Client: A histidine sits amid the largely helical site on my target, an ArpU family phage packaging/lysis transcriptional regulator from an unclassified Lactobacillus.

The target sequence is: MQFFRELDEKKTADKTENFLDYKLPQFIEQTGYLLPDLASSKWSSMPKSPNTINSREDNLLEAIEIDRIMRAIHQTIYHCSSISKIILVSLFIKRNSVEQTMQLLPYEKTRYYKRLKPKALIEFANKYHYYENQNGVDDDNFIELRIFKKQHSEEF

The starting minibinder is: MTERERRIEALERLYARAFRRSIELFAEQDPRDPGNDAATERAIEALFDQMDAILDRIFRLLR

Backbone model:
């Protein structure tokens, strides 16, 4: 139907993979920088203003936001199909190799690369916005993972 | 270090443990075992609820 924009599946999957490969580990790492005594006292840098209550409060507000984002990511993955959930958890949470991930699945390498992995990434992209909203992620921090094909110009 | 600062640091350690545990549970979820998968999901959600409460307590102590 012409009102529904067609998804650019390759670009959507690529963006989602980049998000899960790079942003997700950054969110996990940033918690350690924002809350400096994470069971090991490995805080190596001072806050910009260590005596400023606003600076520490700003870091805490950022941690709250990251917590909401992490919950959104978790809920998105949990609500994907079982095969997609296995792939996403193995690759991006456990950080397993592709070979290790494929050992969890009764499928051929070609099917994995052409269908199963792209499908998992697209499922994540299609569901993630809902869970951003459900968890109260700030509108300024929304990440739209879906990329749509350009509309046919003759319709306007 | 003040008693307030000591309380905040203790809460930060509790948050870090809860966060780390949620990632460990997340990595252990297995949809091939539906009963275990659902129980693990409930545990992760409970950890996120605890994390929210801990951050809120820290925030109130800072104000």
């Amino acid at each position: 139907m012409q009102f529904f924009r067609e998804l650019d599946e390759k670009k959507t999957a690529d963006k989602t993979e980049n998000f899960l490969d790079y942003k997700l580990p950054q969110f996990i790492e940033q918690t350690g920088y924002l809350l400096p005594d994470l069971a090991s006292s490995k805080w190596s840098s001072m806050p910009k203003s260590p005596n400023t209550i606003n600076s520490r409060e700003d870091n805490l507000l950022e941690a709250i936001e990251i917590d909401r984002i992490m919950r959104a990511i978790h809920q998105t993955i949990y609500h994907c199909s079982s095969i997609s959930k296995i792939i996403l958890v193995s690759l991006f949470i456990k950080r397993n190799s592709v070979e290790q991930t494929m050992q969890l699945l009764p499928y051929e390498k070609t099917r994995y690369y052409k269908r199963l992995k792209p499908k998992a990434l697209i499922e994540f992209a299609n569901k993630y916005h809902y869970y951003e909203n459900q968890n109260g992620v700030d509108d300024d921090n929304f990440i739209e993972l879906r990329i749509f094909k350009k509309q046919h110009s003759e319709e306007f | 270090m003040t008693e307030r600062e000591r309380r905040i640091e203790a809460l930060e350690r509790l948050y870090a443990r809860a966060f780390r545990r949620s990632i460990e549970l997340f990595a252990e979820q297995d949809p091939r075992d539906p009963g275990n998968d659902a129980a693990t999901e409930r545990a992760i959600e409970a950890l996120f609820d605890q994390m929210d409460a801990i951050l809120d307590r820290i925030f109130r102590l800072l104000r």

How do they meet?

Consultant: That histidine is target H74, surrounded by binder F26 from the first helix and E41, I44 and F48 from the second. All structures and changes in binding here are predictions, not measurements. Each mutant is built on, and compared with, the incumbent, the best design so far.

Client: What do R13Y, F19Y and F48D do together?

Consultant: The mutant is predicted to bind far more weakly, with no reliable placement. Originally, binder R13 pairs with target D37, F19 rests on target I28, T31 and M70, and F48 covers target M70, R71 and H74. Burying a carboxylate in place of that last ring is plausibly costly, though no edit is isolated.

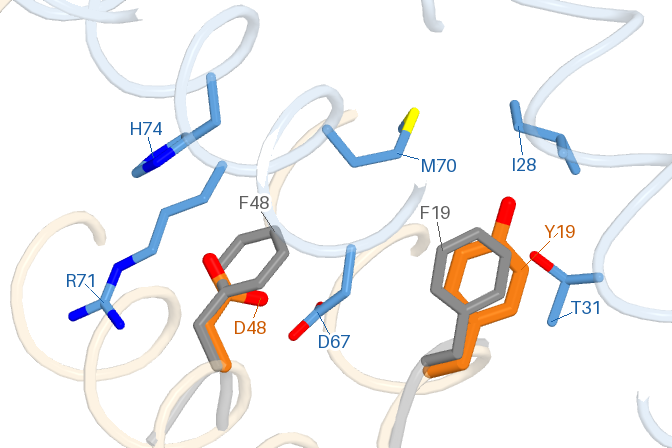
F19Y and F48D are overlaid on the earlier pose, old side chains gray and new ones orange, with target I28, T31, M70, R71 and H74 in blue. Dashes in these pictures mark polar contacts in a single prediction; the discussion ignores those that don't recur across predictions.

Client: And I8Y, I23R and R32K?

Consultant: Predicted affinity is much lower. Y8 reaches target R56, R23 hydrogen-bonds to target T31, and K32 loses the arginine's bond to the target L104 backbone. The binder shifts, and its F26 leaves target I77 and V89, so the new contacts may come at the expense of hydrophobic packing.

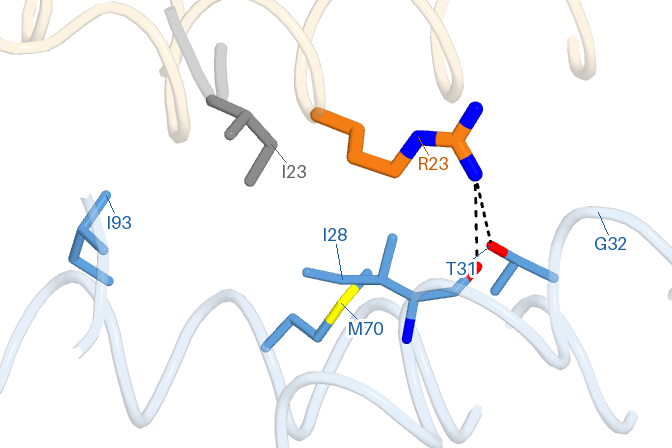
I23R is shown with target I28, T31, M70 and I93.

Client: What about E12F with E41L?

Consultant: The pair comes out far behind in the prediction. F12 lies against target L38, R56 and L60 but gives up the salt bridge to R56. L41 keeps target Y78 but cannot hydrogen-bond to H74. Extra nonpolar surface apparently fails to replace these polar links.

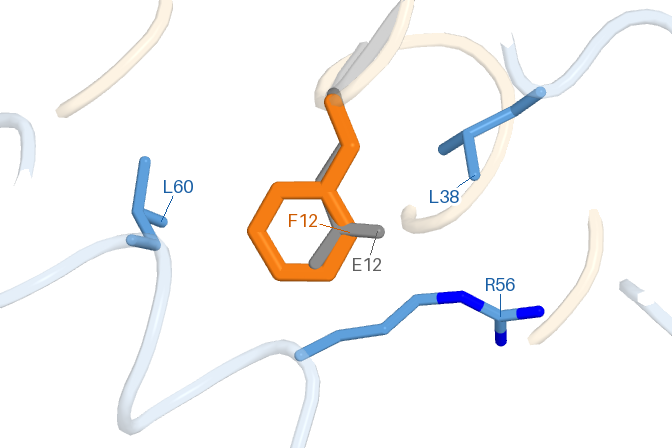
E12F appears with target L38, R56 and L60, the old binder laid onto the new pose.

Client: How does Y15M fare?

Consultant: It scores below the incumbent. The tyrosine touches target T31 and L35, whereas methionine keeps only L35. A broad ring probably covers this patch better than a flexible chain.

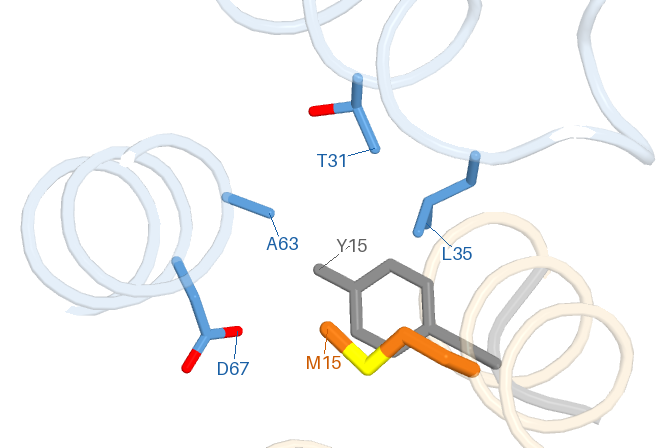
Y15M is shown with target T31, L35, A63 and D67.

Client: And R32W, in the binder's loop?

Consultant: Predicted affinity is about unchanged, so the incumbent stays. Tryptophan still leans on target I86 but drops the hydrogen bond to the L104 backbone, suggesting that bond is dispensable here.

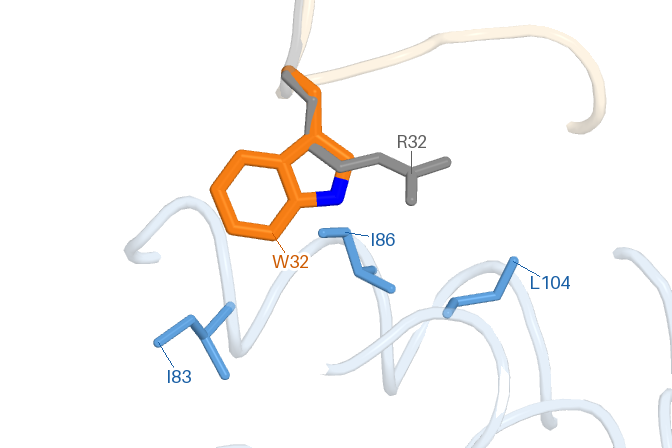
R32W appears beside target I83, I86 and L104.

Client: What does D52Y do?

Consultant: This mutant is predicted to bind more tightly and becomes the incumbent. The aspartate, on the second helix, bridges to target R71 but sits near negatively charged target D67. Tyrosine lies against both, probably easing repulsion while adding contact surface.

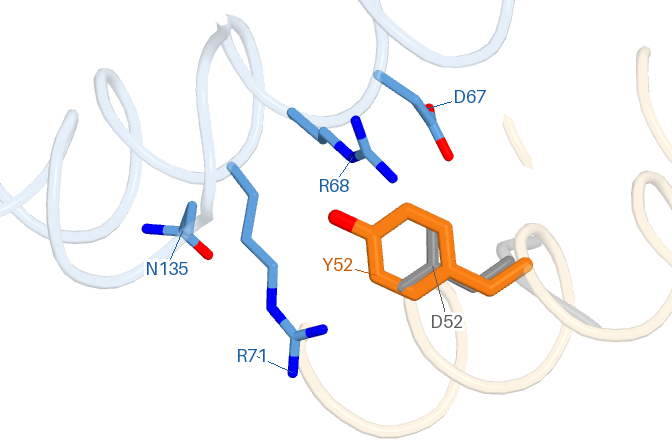
D52Y is shown with target D67, R68 and R71.

Client: And F26E with D49T?

Consultant: They score far below the incumbent, and no dependable pose emerges. Binder F26 had nestled against target H74, I77 and I93, while D49 paired with target R71. A charge in that mostly nonpolar pocket is a likely problem, though the lost salt bridge may contribute.

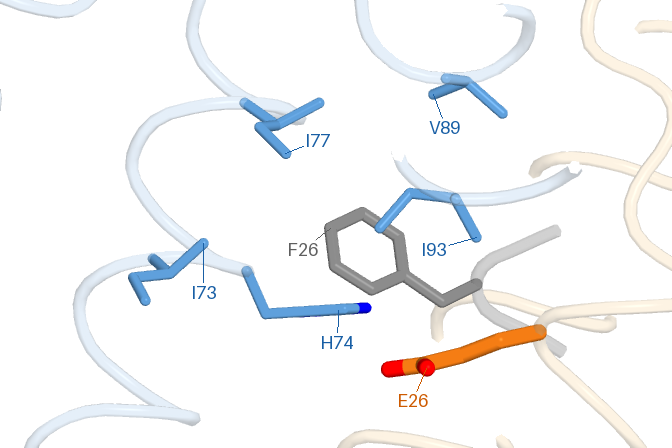
F26E appears among target I73, H74, I77, V89 and I93.

Client: What happens with E28G?

Consultant: It comes out behind in the prediction. Neither residue holds a steady contact with the target, so contacts don't explain this. Glycine may destabilize the end of the binder's first helix.

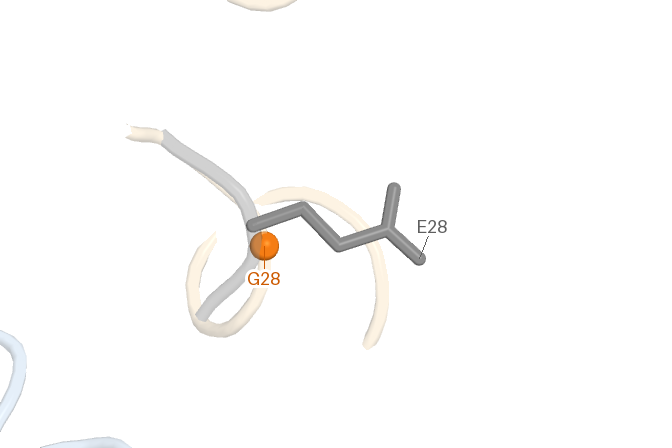
E28G is shown with no target residue near enough to draw.

Client: And L62R?

Consultant: Predicted affinity is far lower. Near the end of the second helix, leucine rests on target R56, while arginine lies against target L60 instead. Bringing another positive charge near R56 may be unfavorable.

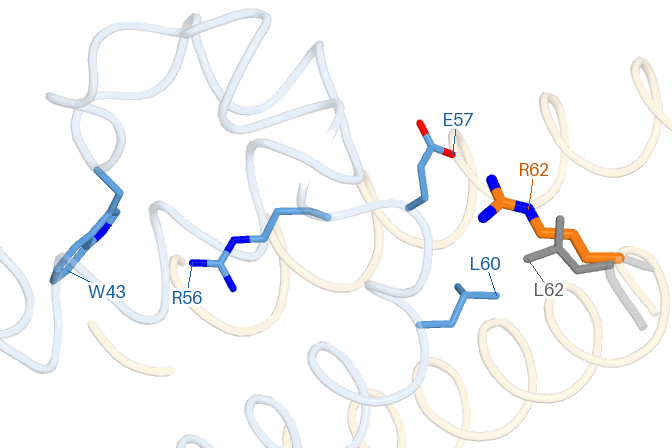
L62R appears with target W43, R56, E57 and L60.

Client: How about I23W, F26Q and F59V?

Consultant: The mutant scores roughly level with the incumbent and is not kept. Q26 retains target H74 but loses I77 and I93, and V59 keeps target L60 but loses E57. Meanwhile W23 extends beyond target I28 to L24 and I93, perhaps making up for the ring missing at binder position 26.

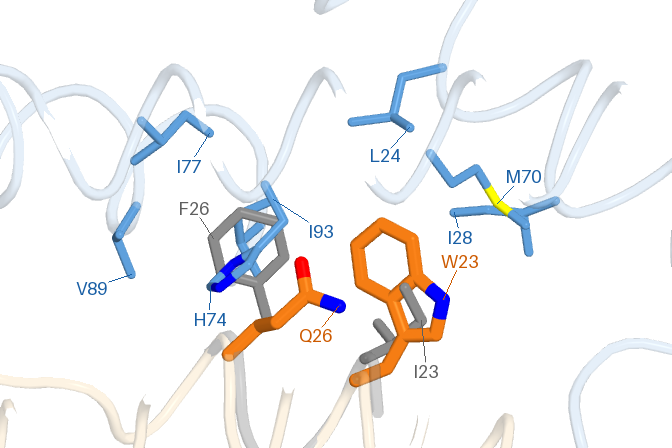
F26Q and I23W are shown with target L24, I28, H74, I77 and I93.

Client: What of E5L, I8M and L62Y?

Consultant: That combination is far inferior by the score. Binder positions 5 and 8 had no stable contacts; now L5 grazes target R56 and M8 meets target I53. Y62 adds target I53, E57 and L60 to R56. These richer contacts don't account for the drop.

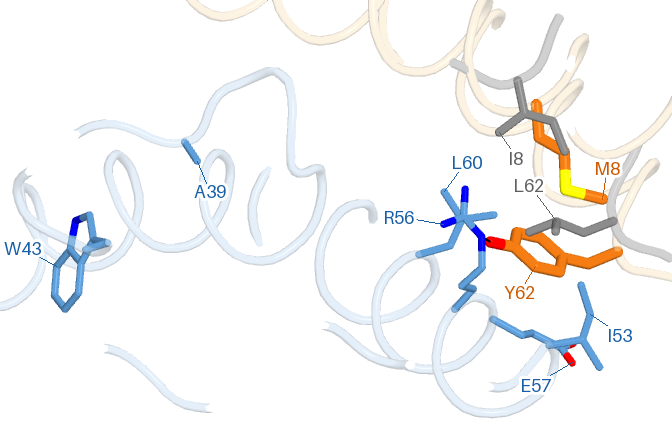
L62Y and I8M appear with target I53, R56, E57 and L60.

Client: And E5F with F59V?

Consultant: The mutant is predicted to bind more weakly. F5 only brushes target R56, and the smaller V59 again loses target E57, although binder R63 now pairs with it. Either reduced packing or an exposed ring could be responsible.

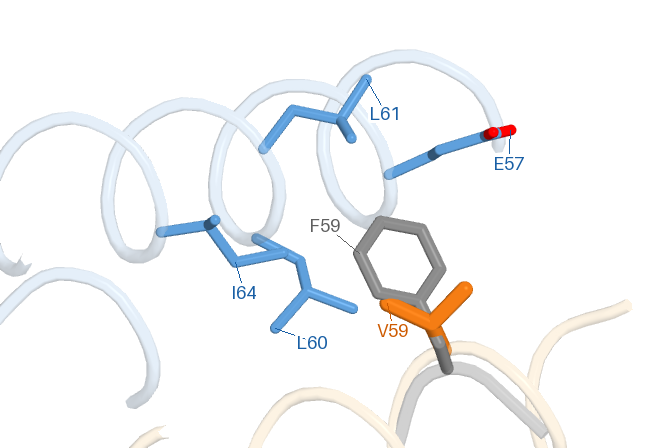
F59V is shown with target E57, L60, L61 and I64.

Client: What do F19H and Q29L give?

Consultant: They come out far behind in the prediction, without a trustworthy pose. Binder F19 had lain on target I28 and T31, while Q29 only skimmed target H74, Y78 and V89. Polar histidine may suit the F19 patch poorly, but the edits aren't separated.

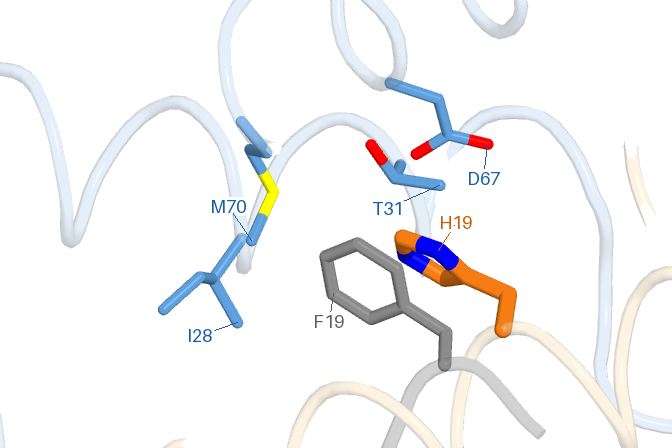
F19H appears with target I28, T31, D67 and M70.

Client: And Q29M, E41H and F48Y?

Consultant: Predicted affinity is higher, and all three join the incumbent. M29 settles against target Y78 and K85, where glutamine made only glancing contact. H41 preserves the hydrogen bond to target H74 and contact with Y78, and now also presses against H74. Y48 keeps the phenylalanine's partners, target D67, M70 and R71. Fuller packing around H74 and Y78 may explain the gain, but no single edit can claim it.

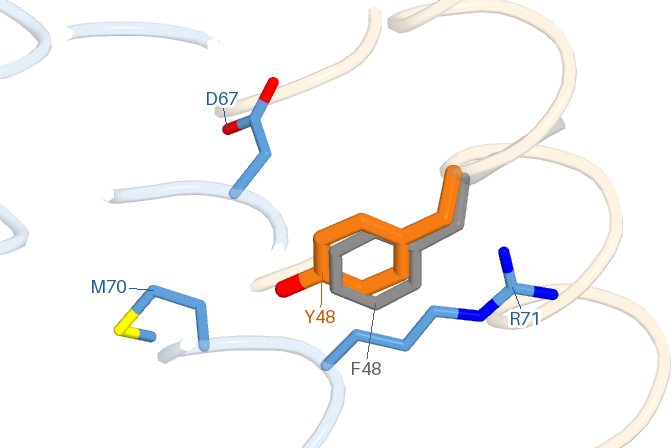
F48Y is shown with target D67, M70 and R71.

Client: What about A27L with Y52D?

Consultant: This mutant scores above the incumbent and replaces it. Alanine hardly reached the target, whereas L27 hydrogen-bonds through its backbone to target K94. The restored D52 trades contact with target D67 for its salt bridge to R71. The whole binder also shifts: E9 and E12 gain packing against target R56, while Y15 leaves target T31 and L35. Tyrosine's earlier advantage may therefore depend on the pose, though aspartate itself isn't shown to be the cause of this gain.

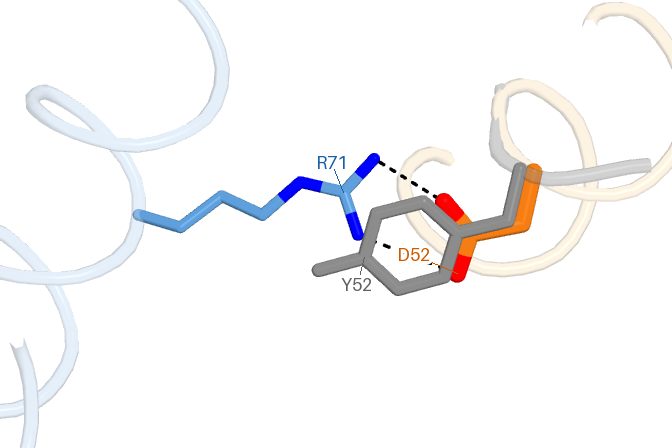
Y52D appears with target R71, the old binder laid onto the new pose.

Client: And F26E with Y48F?

Consultant: The pair is predicted to bind much more weakly. Binder F26 now fills a pocket of target L24, M70, I73, H74, I77 and I93. Glutamate keeps only H74, albeit with a hydrogen bond. Since F48 retains the tyrosine's contacts with target R71 and H74, the emptied pocket is the likelier cause.

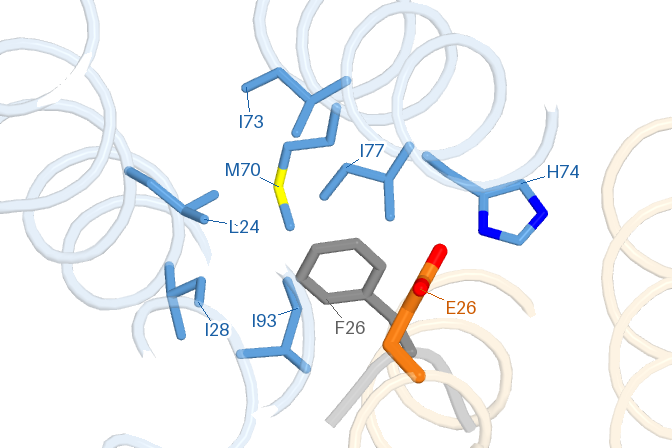
F26E is shown among target L24, M70, I73, H74, I77 and I93.

Client: How does E12Y fare?

Consultant: It comes out about even in the prediction, and the incumbent stands. Tyrosine exchanges the salt bridge to target R56 for contact with target L38 and L60, apparently a fair trade in this pose.

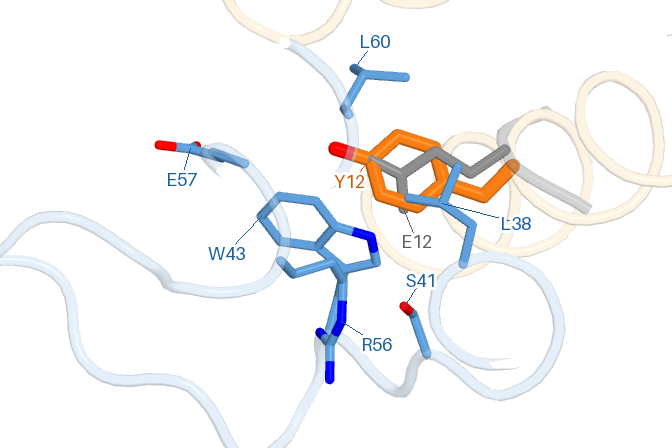
E12Y appears with target L38, R56 and L60.

Client: Which design is best overall?

Consultant: The one carrying A27L, Q29M, E41H and F48Y, with position 52 back at aspartate. It is predicted to bind far more tightly than the start, with a confidently modelled interface.

Its sequence is: MTERERRIEALERLYARAFRRSIELFLEMDPRDPGNDAATHRAIEALYDQMDAILDRIFRLLR

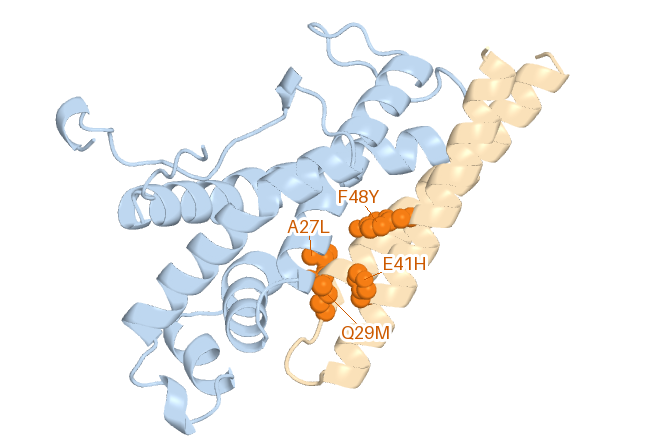
The final complex shows the target in pale blue and the binder in pale orange, with side chains that differ from the start as orange spheres.

Client: So what does this target want from a binder?

Consultant: The predictions favor nonpolar rings on the first helix: F26 in the pocket beside target H74, and F19 against target T31, L35, A63 and I66. On the second helix, they favor a hydrogen-bonding side chain at 41 facing target H74, an aromatic at 48 over target R71, and leucine at 62. Binder L27 and M29 offer backbone bonds to target K94. Much of this rests on combined edits.

Binder positions 12 and 32 tolerate an aromatic, and the choice between tyrosine and aspartate at 52 seems to depend on context. The predictions argue against carboxylates at 26 or 48, more polar rings at 19, methionine at 15, glycine at 28 and arginine at 62. Extra contacts at the rim alone do not ensure higher predicted affinity.